The target was a bacterial DUF5615 family PIN-like protein.

Target sequence: MKLLFDQNISPRLVRRLADIYADSIHIREIGLRDADDSVIWDYAKLHDFTIVSKDSDFQQRSLLYGSPPKFIWLRVGN

Starting antibody Fv, numbered sequentially along each chain: VH: QVQLVESGGGVVQPGRSLRLSCAASGFTFEDKNMHWVRQAPGKGLEWVAIIRFFAFIEYYADSVKGRFTISRDNSKNTLHLQMNSLRAEDTAIYYCAREGVKTSGPHVYYFLDVWGQGTTVTVSS VL: QSVLTQPPSVSEAPRQRVTISCSGSSSNIRNSGINWYQQFPGKAPKLLIYYNNKRPSGVSDRFSGSKSGTSASLAISGLQSEDEAYYYCAATKFPSLAPVFGGGTKLTVL

Computed backbone of the complex, before any changes:
């Protein structure tokens, strides 16, 4: 499973998961930090990534458009 | 002016260690993925390692995995390559290279847009 | 071992056009932009073409690139003696972002 971490995912979490999901990447590392969610969605679909985000917008897209890409919604409190 | 300058090359015996450095200037080093690429005498280009800037995730070529360690110090704008258990086949010019990225819609283009002049490593008995 | 195949050498007369090929597997070429690097003897490589056909600032329009299926090409028109160099194609391996280089092509201007 390849993970694409959205902007709101910390470097500490990315590092912790790196040993499990070695092929995973953060959107800042691929030049998508300022991209619209639709661009990130299409990138993940094209490259077979599972999107990881705290943002409900990707959950709404997953319900509307289905997979691919798969989506993991992190619903953590602040 | 954007510049990368490698140092730390030399002549060493097999089994020994060497540490390469790359000094970066003229750009925001902490926002760039950085690579090492080597070229054996009379041979083509061979990618060695990458270190990513966001979480410092590292990838290595199979030929160096377990022996080489890439690292970065963003406070000093430096990239490093620790080379352990050196072998004759590690003899090469080692280049530091900066990753460039461009986007067009969902398409992302990656390339090595800035190269240093290299530092030479010779592993010989 | 390289998964991108280039001819070891090509040659052509001055002012003519030459093409350098780069072929590989569908997963390396079909789904990846192909970059081209120029290397003069004793010098560092320099980015010449990125993403099949795009030129960085400062690269002459005599250099052009194309990609079709599992093959990419670098074309050099109006050959000059200063174009004599090694030319490397490269793909990007996902998601590591590691470049995969071709074996290189020596261009000789006759």
């Amino acid at each position: 499973m390849k993970l694409l971490f959205d902007q709101n995912i910390s470097p500490r979490l990315v590092r912790r998961l790196a040993d499990i999901y070695a092929d995973s990447i953060h959107i800042r590392e691929i030049g998508l930090r300022d991209a619209d969610d639709s661009v990130i969605w299409d990138y993940a679909k094209l490259h077979d990534f599972t999107i990881v985000s705290k943002d409900s917008d990707f959950q709404q897209r997953s319900l509307l458009y289905g997979s691919p890409p798969k989506f993991i919604w992190l619903r953590v409190g602040n | 002016q954007v510049q990368l300058v490698e140092s730390g090359g030399g002549v060493v015996q097999p089994g020994r260690s060497l540490r390469l450095s790359c000094a970066a200037s003229g750009f925001t080093f902490e926002d760039k993925n950085m690579h090492w690429v080597r070229q054996a005498p009379g041979k083509g280009l061979e990618w060695v390692a990458i270190i990513r800037f966001f979480a410092f995730i590292e990838y290595y070529a199979d030929s160096v995995k377990g022996r080489f360690t890439i690292s970065r110090d963003n406070s000093k704008n430096t990239l490093h390559l620790q080379m352990n258990s050196l072998r004759a086949e590690d003899t090469a010019i080692y280049y530091c290279a900066r990753e460039g990225v461009k986007t067009s819609g969902p398409h992302v283009y990656y390339f090595l847009d800035v190269w240093g002049q290299g530092t030479t490593v010779t592993v010989s008995s | 071992q390289s998964v991108l195949t280039q001819p070891p050498s090509v040659s052509e007369a001055p002012r003519q056009r030459v093409t350098i090929s780069c072929s590989g597997s569908s997963s390396n070429i079909r789904n990846s932009g192909i970059n081209w690097y120029q290397q003069f003897p004793g010098k560092a490589p320099k980015l010449l073409i990125y993403y099949n056909n795009k030129r960085p600032s400062g690269v002459s329009d005599r250099f052009s690139g194309s990609k079709s299926g599992t093959s990419a090409s670098l074309a050099i028109s109006g050959l000059q003696s200063e174009d004599e160099a090694y030319y490397y194609c490269a793909a990007t391996k996902f998601p590591s972002l590691a470049p995969v280089f071709g074996g290189g092509t020596k261009l000789t201007v006759l």

All structures and effects on binding are a prediction model's estimates, presumably reasonable but not measured.

## Design 1

VH F56W + I57M + Y59L was predicted to bind more weakly than the starting Fv, which remained the baseline. In the original CDR-H2, VH Ile57 lay against target Arg15, the VH Phe56 backbone hydrogen-bonded to that arginine, and VH Tyr59 bonded to the backbone of target Ala22. Leucine has no hydroxyl for such a bond, but the variant could not be placed reliably, leaving the cause uncertain.

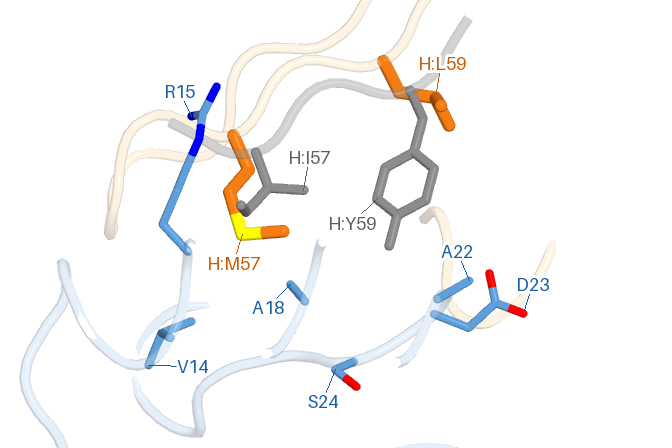
VH I57M + Y59L near target Arg15, Ala22 and Asp23, with old side chains gray, new ones orange and target residues blue. Here and below, any dashes link polar atoms that lie close in one sampled model; the text follows the consensus of the predictions, so the two can differ.

## Design 2

Combining VH I57G + Y110D with VL F94W weakened predicted binding. The mutations removed the side chain that met target Arg15, put a charge where VH Tyr110 had covered target Ile30, and enlarged a ring that grazed target Tyr43. No dependable complex emerged, although a carboxylate beside isoleucine is plausibly unfavorable.

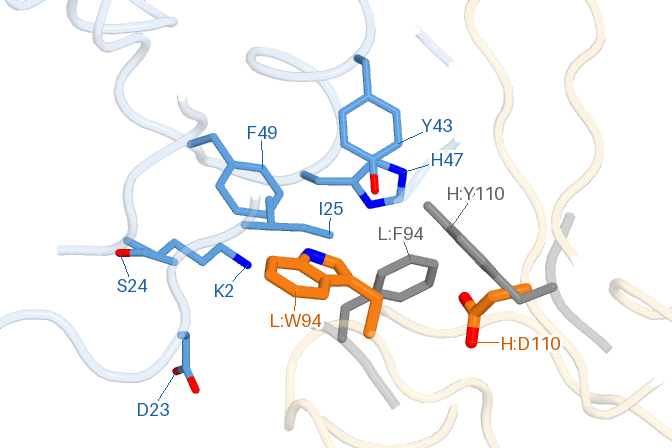
VL F94W and VH Y110D, shown with target Tyr43, His47 and Phe49.

## Design 3

VH R52H + F54L + Y59W left predicted binding about unchanged and was not kept. VH His52 and Trp59 lacked their predecessors' hydrogen bonds to the target backbone, while VH Leu54 retained the phenylalanine's contacts except target Ser10. New hydrogen bonds, from VH Ala55 to target Glu29 and VH Tyr110 to target Ile30, may have offset these and other packing losses.

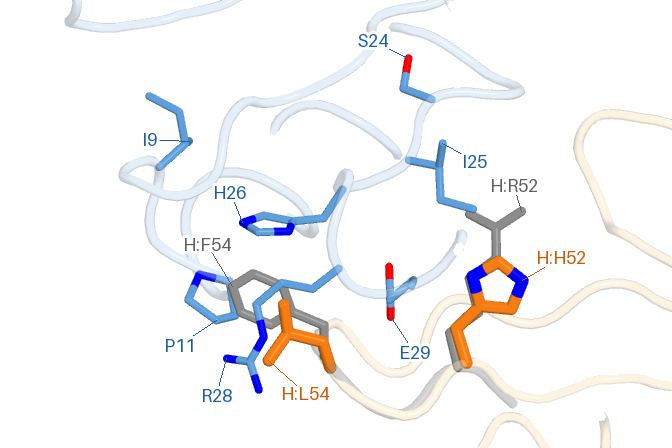
VH R52H + F54L beside target Pro11, Ser24, His26 and Glu29.

## Design 4

With VH R52E + Y59K + Y110E, the Fv was predicted to bind more weakly. VH Arg52 had bonded to the backbone of target Ser24 and rested against target Glu29, so reversing its charge may have caused repulsion. The hydrophobic partner of target Ile30 also became acidic. The new arrangement was too uncertain to separate these explanations.

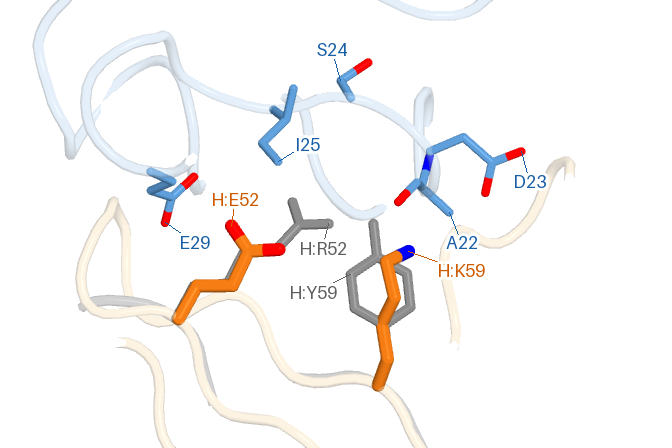
VH R52E + Y59K laid onto the baseline pose, near target Ala22, Ser24 and Glu29.

## Design 5

VH N33H + G105V + P106R was predicted to bind about as tightly as the baseline, which was retained. VH His33 preserved the hydrogen bond to the backbone of target Glu29 and added packing there. VH Val105 and Arg106 found no lasting partners, giving up the proline's contact with target Asp42, and VH Ile57 left target Arg15. A new bond from VH Thr103 to target Gly31 perhaps compensated.

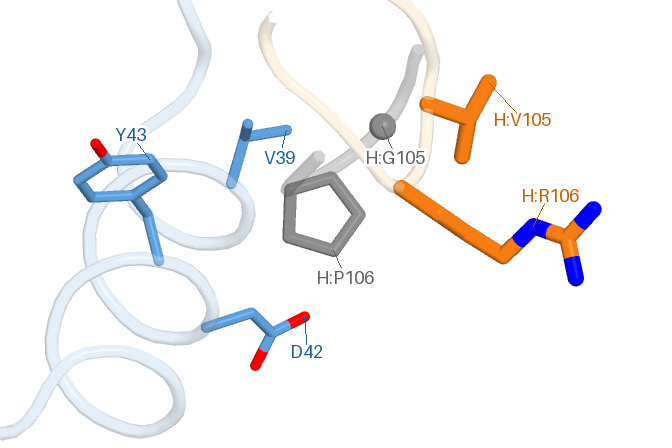
VH G105V + P106R near target Val39, Asp42 and Tyr43.

## Design 6

For VH A55Q + P106L + Y110R, the prediction was weaker binding. VH Ala55 had fitted against target Pro11 and Val14, VH Pro106 against target Asp42, and VH Tyr110 against target Ile30. Glutamine and arginine may have been too polar for their hydrophobic neighbors, but their contacts could not be established.

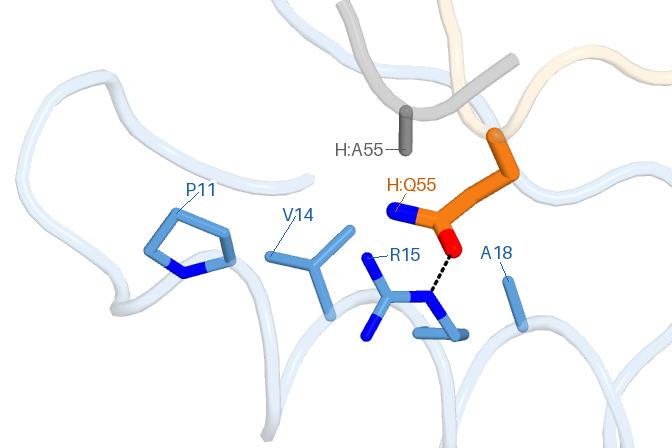
VH A55Q beside target Pro11, Val14 and Arg15.

## Design 7

VH A55Y + H107D + Y110I was predicted to bind more weakly, and its position on the target was unresolved. Tyrosine could have crowded target Pro11 and Val14, where only a methyl group had sat. The added charge near target Leu46 or the loss of the ring on target Ile30 could also have contributed.

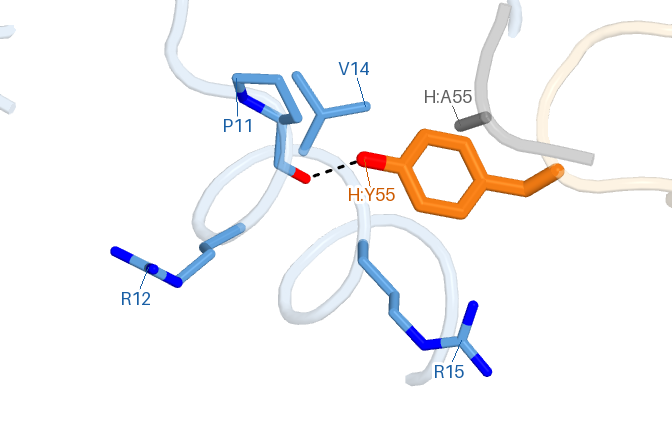
VH A55Y near target Pro11, Arg12, Val14 and Arg15.

## Design 8

The pair VH F54W + I57D lowered predicted affinity. VH Phe54 had nestled among target Ser10, Pro11, His26, Arg28 and Glu29, where a larger ring might fit less well. VH Asp57 could in principle pair with target Arg15, but no trustworthy structure supported that idea.

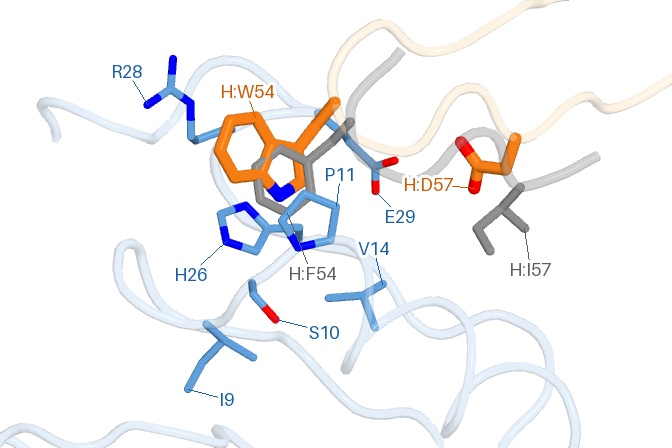
VH F54W + I57D with target Pro11, His26, Arg28 and Glu29.

## Design 9

VH F53N + V101Y, together with VL F94L, was predicted to bind more tightly and became the baseline. VH Tyr101 settled on target Gly31 and VL Leu94 on target His47, replacing marginal contacts, and VH Tyr110 gained a hydrogen bond to the backbone of target Ile30. Collectively, these gains apparently outweighed looser packing of VH Asn53 on target Arg28 and Glu29, and lost packing of VH Phe54 on target Glu29 and VL Leu97 on target Ile25.

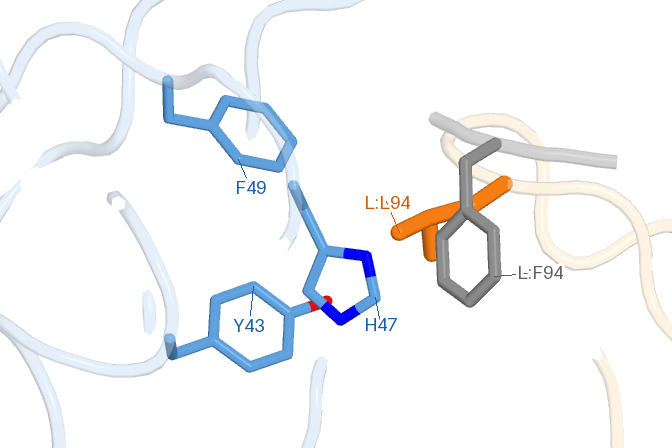
VL F94L beside target Tyr43, His47 and Phe49.

## Design 10

Introducing VH F54N + Y101N + H107F gave an Fv predicted to bind much more weakly than the new baseline. Small polar side chains replaced the rings that had covered target Pro11, His26 and Gly31. Lost packing was a likely cause, though the modelled complex was too doubtful to confirm it.

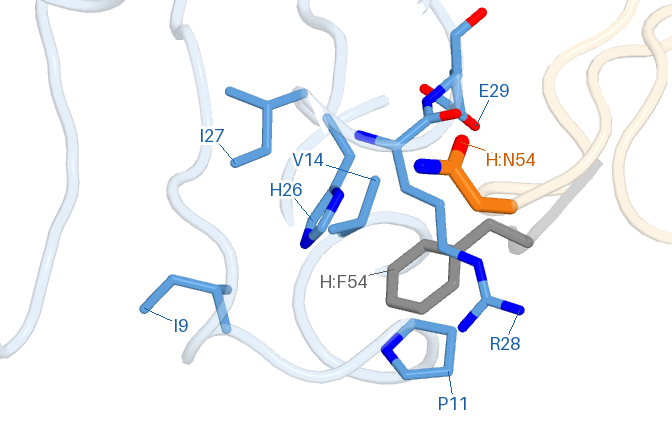
VH F54N superimposed on the baseline pose, with target Pro11, His26 and Arg28.

## Design 11

VH D31N + A55V with VL L94H was predicted to bind more weakly. The mutations neutralized VH Asp31, which had formed a salt bridge with target Arg28, added a branch beside target Pro11 and Val14, and replaced the leucine on target His47. Without a reliable structure, none could be singled out.

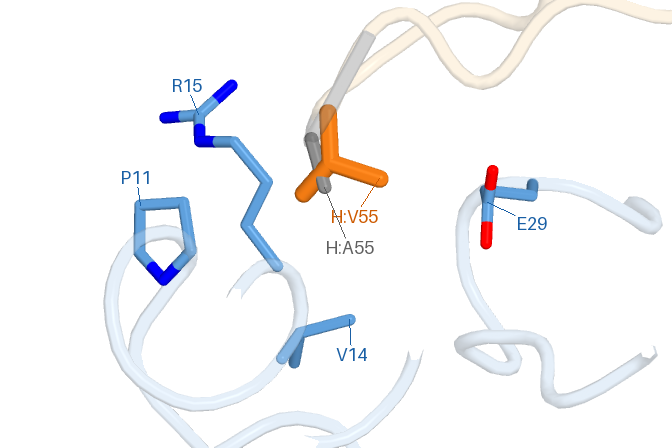
VH A55V near target Pro11, Val14 and Arg15.

## Design 12

After VH F54M + A55Y + Y59H, predicted binding was far weaker and the binding mode unclear. VH Tyr59 had only brushed target Asp23 in this baseline. Suspicion therefore fell mainly on the ring removed from VH position 54 and the bulk added at VH position 55, both against target Pro11.

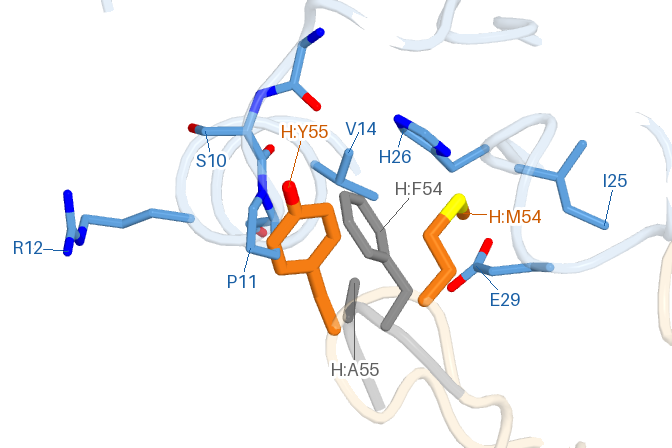
VH F54M + A55Y overlaid on the baseline pose, near target Pro11, Val14 and His26.

## Design 13

The Fv carrying VH F54Y + Y110L was predicted to bind more tightly, and both mutations were carried forward. VH Tyr54 kept the aromatic packing and added a hydrogen bond to the backbone of target Ile9, presumably through its hydroxyl. VH Leu110 lost the tyrosine's bond to target Ile30 and hardly reached that residue, but VH Val108 now packed there. VH Asn53 also gained contact with target Glu29, and VH Pro106 with target Tyr43. The hydroxyl was an attractive explanation, although it was not tested alone.

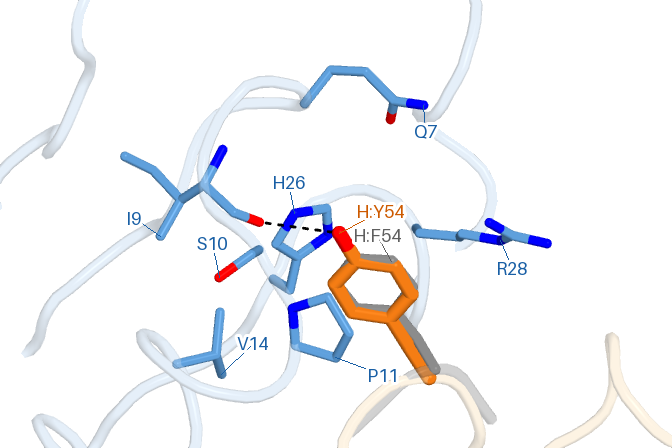
VH F54Y among target Ile9, Ser10, Pro11, His26 and Arg28.

## Design 14

VH I57L + T103H was predicted to bind much more weakly. VH Ile57 had leaned on target Arg15, while VH Thr103 had skimmed target Gly31 and Leu32. The variant could not be positioned with confidence, and these modest contacts did not explain so large a loss.

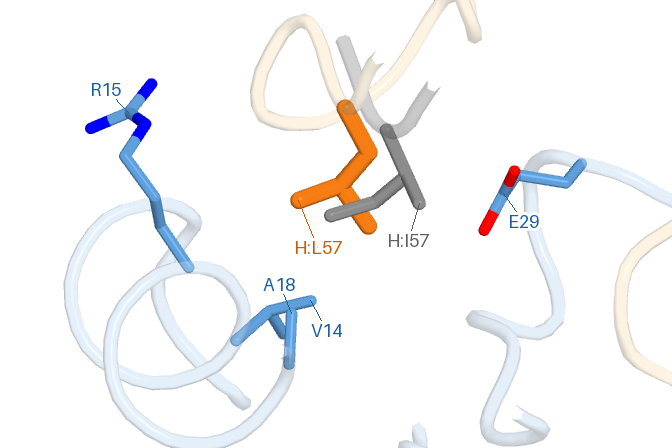
VH I57L near target Val14, Arg15 and Ala18.

## Design 15

VH G105S + V108I sharply weakened predicted binding. VH Val108 had sat among target Ile30, Leu32 and Tyr43, possibly with no room for another carbon. VH Gly105, just touching target Val39, may have permitted a loop conformation that serine disfavors. Both ideas remained conjecture in the absence of a credible pose.

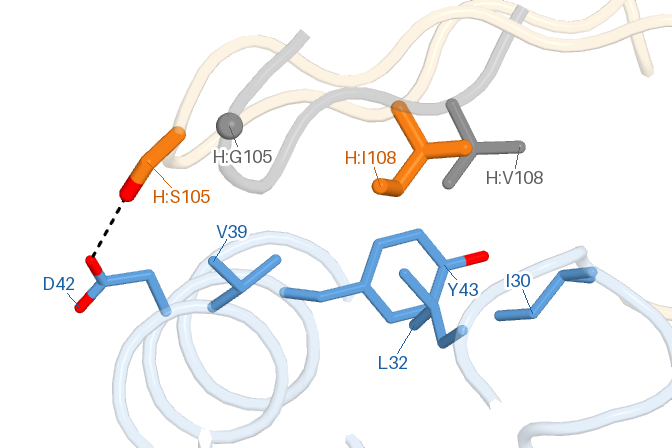
VH G105S + V108I with target Ile30, Leu32, Val39 and Tyr43.

## Design 16

With VH E99L and VL S96T + A98I, the Fv was predicted to bind much more tightly, making it the baseline. VL Thr96 only grazed target Asp23, and neither VH Leu99 nor VL Ile98 made persistent contact. Elsewhere, VH Tyr54 gained packing on target Val14 and a hydrogen bond to target His26, VH Tyr101 reached target Ile30, and VH Pro106 left target Tyr43.

VH Glu99 had lain close to target Glu29, so removing its charge may have relieved repulsion. The mutations might also have reshaped the loops, since their own contacts did not account for the gain.

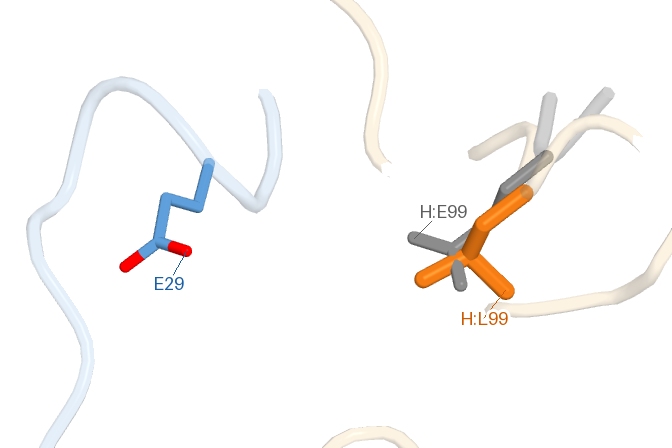
VH E99L shown with target Glu29.

## Design 17

VH Y54W + Y59L was predicted to bind more weakly and was set aside. VH Trp54 kept the tyrosine's packing and its bond to target His26, and even reached target Glu29, but lost the bond to the backbone of target Ile9. That bond may have mattered more than extra surface. However, VH Leu59 also lost a faint contact with target Asp23, and VH Asn53 no longer packed against target Glu29.

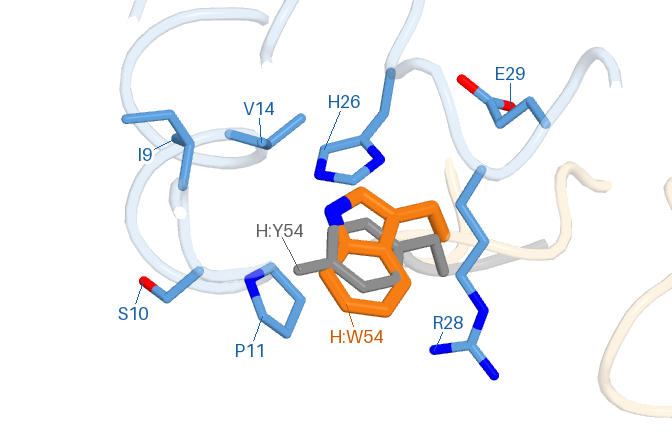
VH Y54W among target Ile9, Pro11, His26 and Glu29.

## Final design and target preferences

Design 16 was the best overall and was predicted to bind far more tightly than the starting Fv, with a confidently modelled interface. It carried VH F53N + F54Y + E99L + V101Y + Y110L and VL F94L + S96T + A98I.

Final sequence: VH: QVQLVESGGGVVQPGRSLRLSCAASGFTFEDKNMHWVRQAPGKGLEWVAIIRNYAFIEYYADSVKGRFTISRDNSKNTLHLQMNSLRAEDTAIYYCARLGYKTSGPHVYLFLDVWGQGTTVTVSS VL: QSVLTQPPSVSEAPRQRVTISCSGSSSNIRNSGINWYQQFPGKAPKLLIYYNNKRPSGVSDRFSGSKSGTSASLAISGLQSEDEAYYYCAATKLPTLIPVFGGGTKLTVL

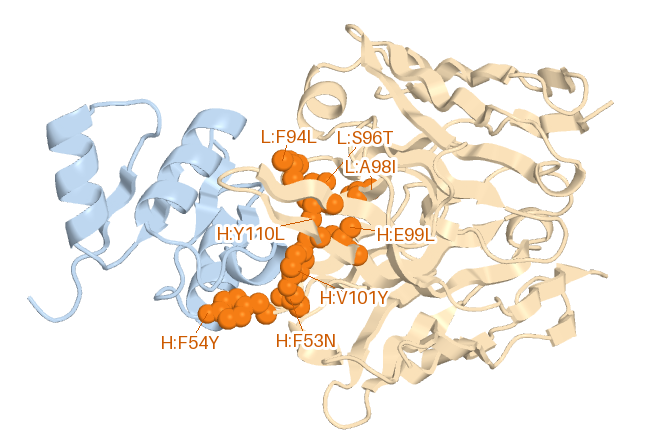
The final complex, with the target pale blue, the binder pale orange and side chains that differ from the start as orange spheres.

The predictions favored tyrosine at VH position 54, combining ring packing around target Pro11 with hydrogen bonds to target Ile9 and His26, next to a small VH Ala55. Polar support came from salt bridges joining VH Asp31 to target Arg28 and VH Arg52 to target Glu29, whose backbone also bonded to VH Asn33. Largely hydrophobic VH Tyr101, Val108 and Leu110 covered the target stretch from Ile30 to Leu32. VL Leu94 met target His47, and VL Pro95 the patch around target Ile25 and Phe49. An uncharged VH position 99, near target Glu29, accompanied the largest predicted gain.

The predictions disfavored designs that enlarged VH Ala55 or Val108, replaced VH Ile57, put a charge at VH position 110, or put tryptophan, methionine or asparagine at VH position 54. Because every mutation came with others, each of these preferences remained an inference from combinations.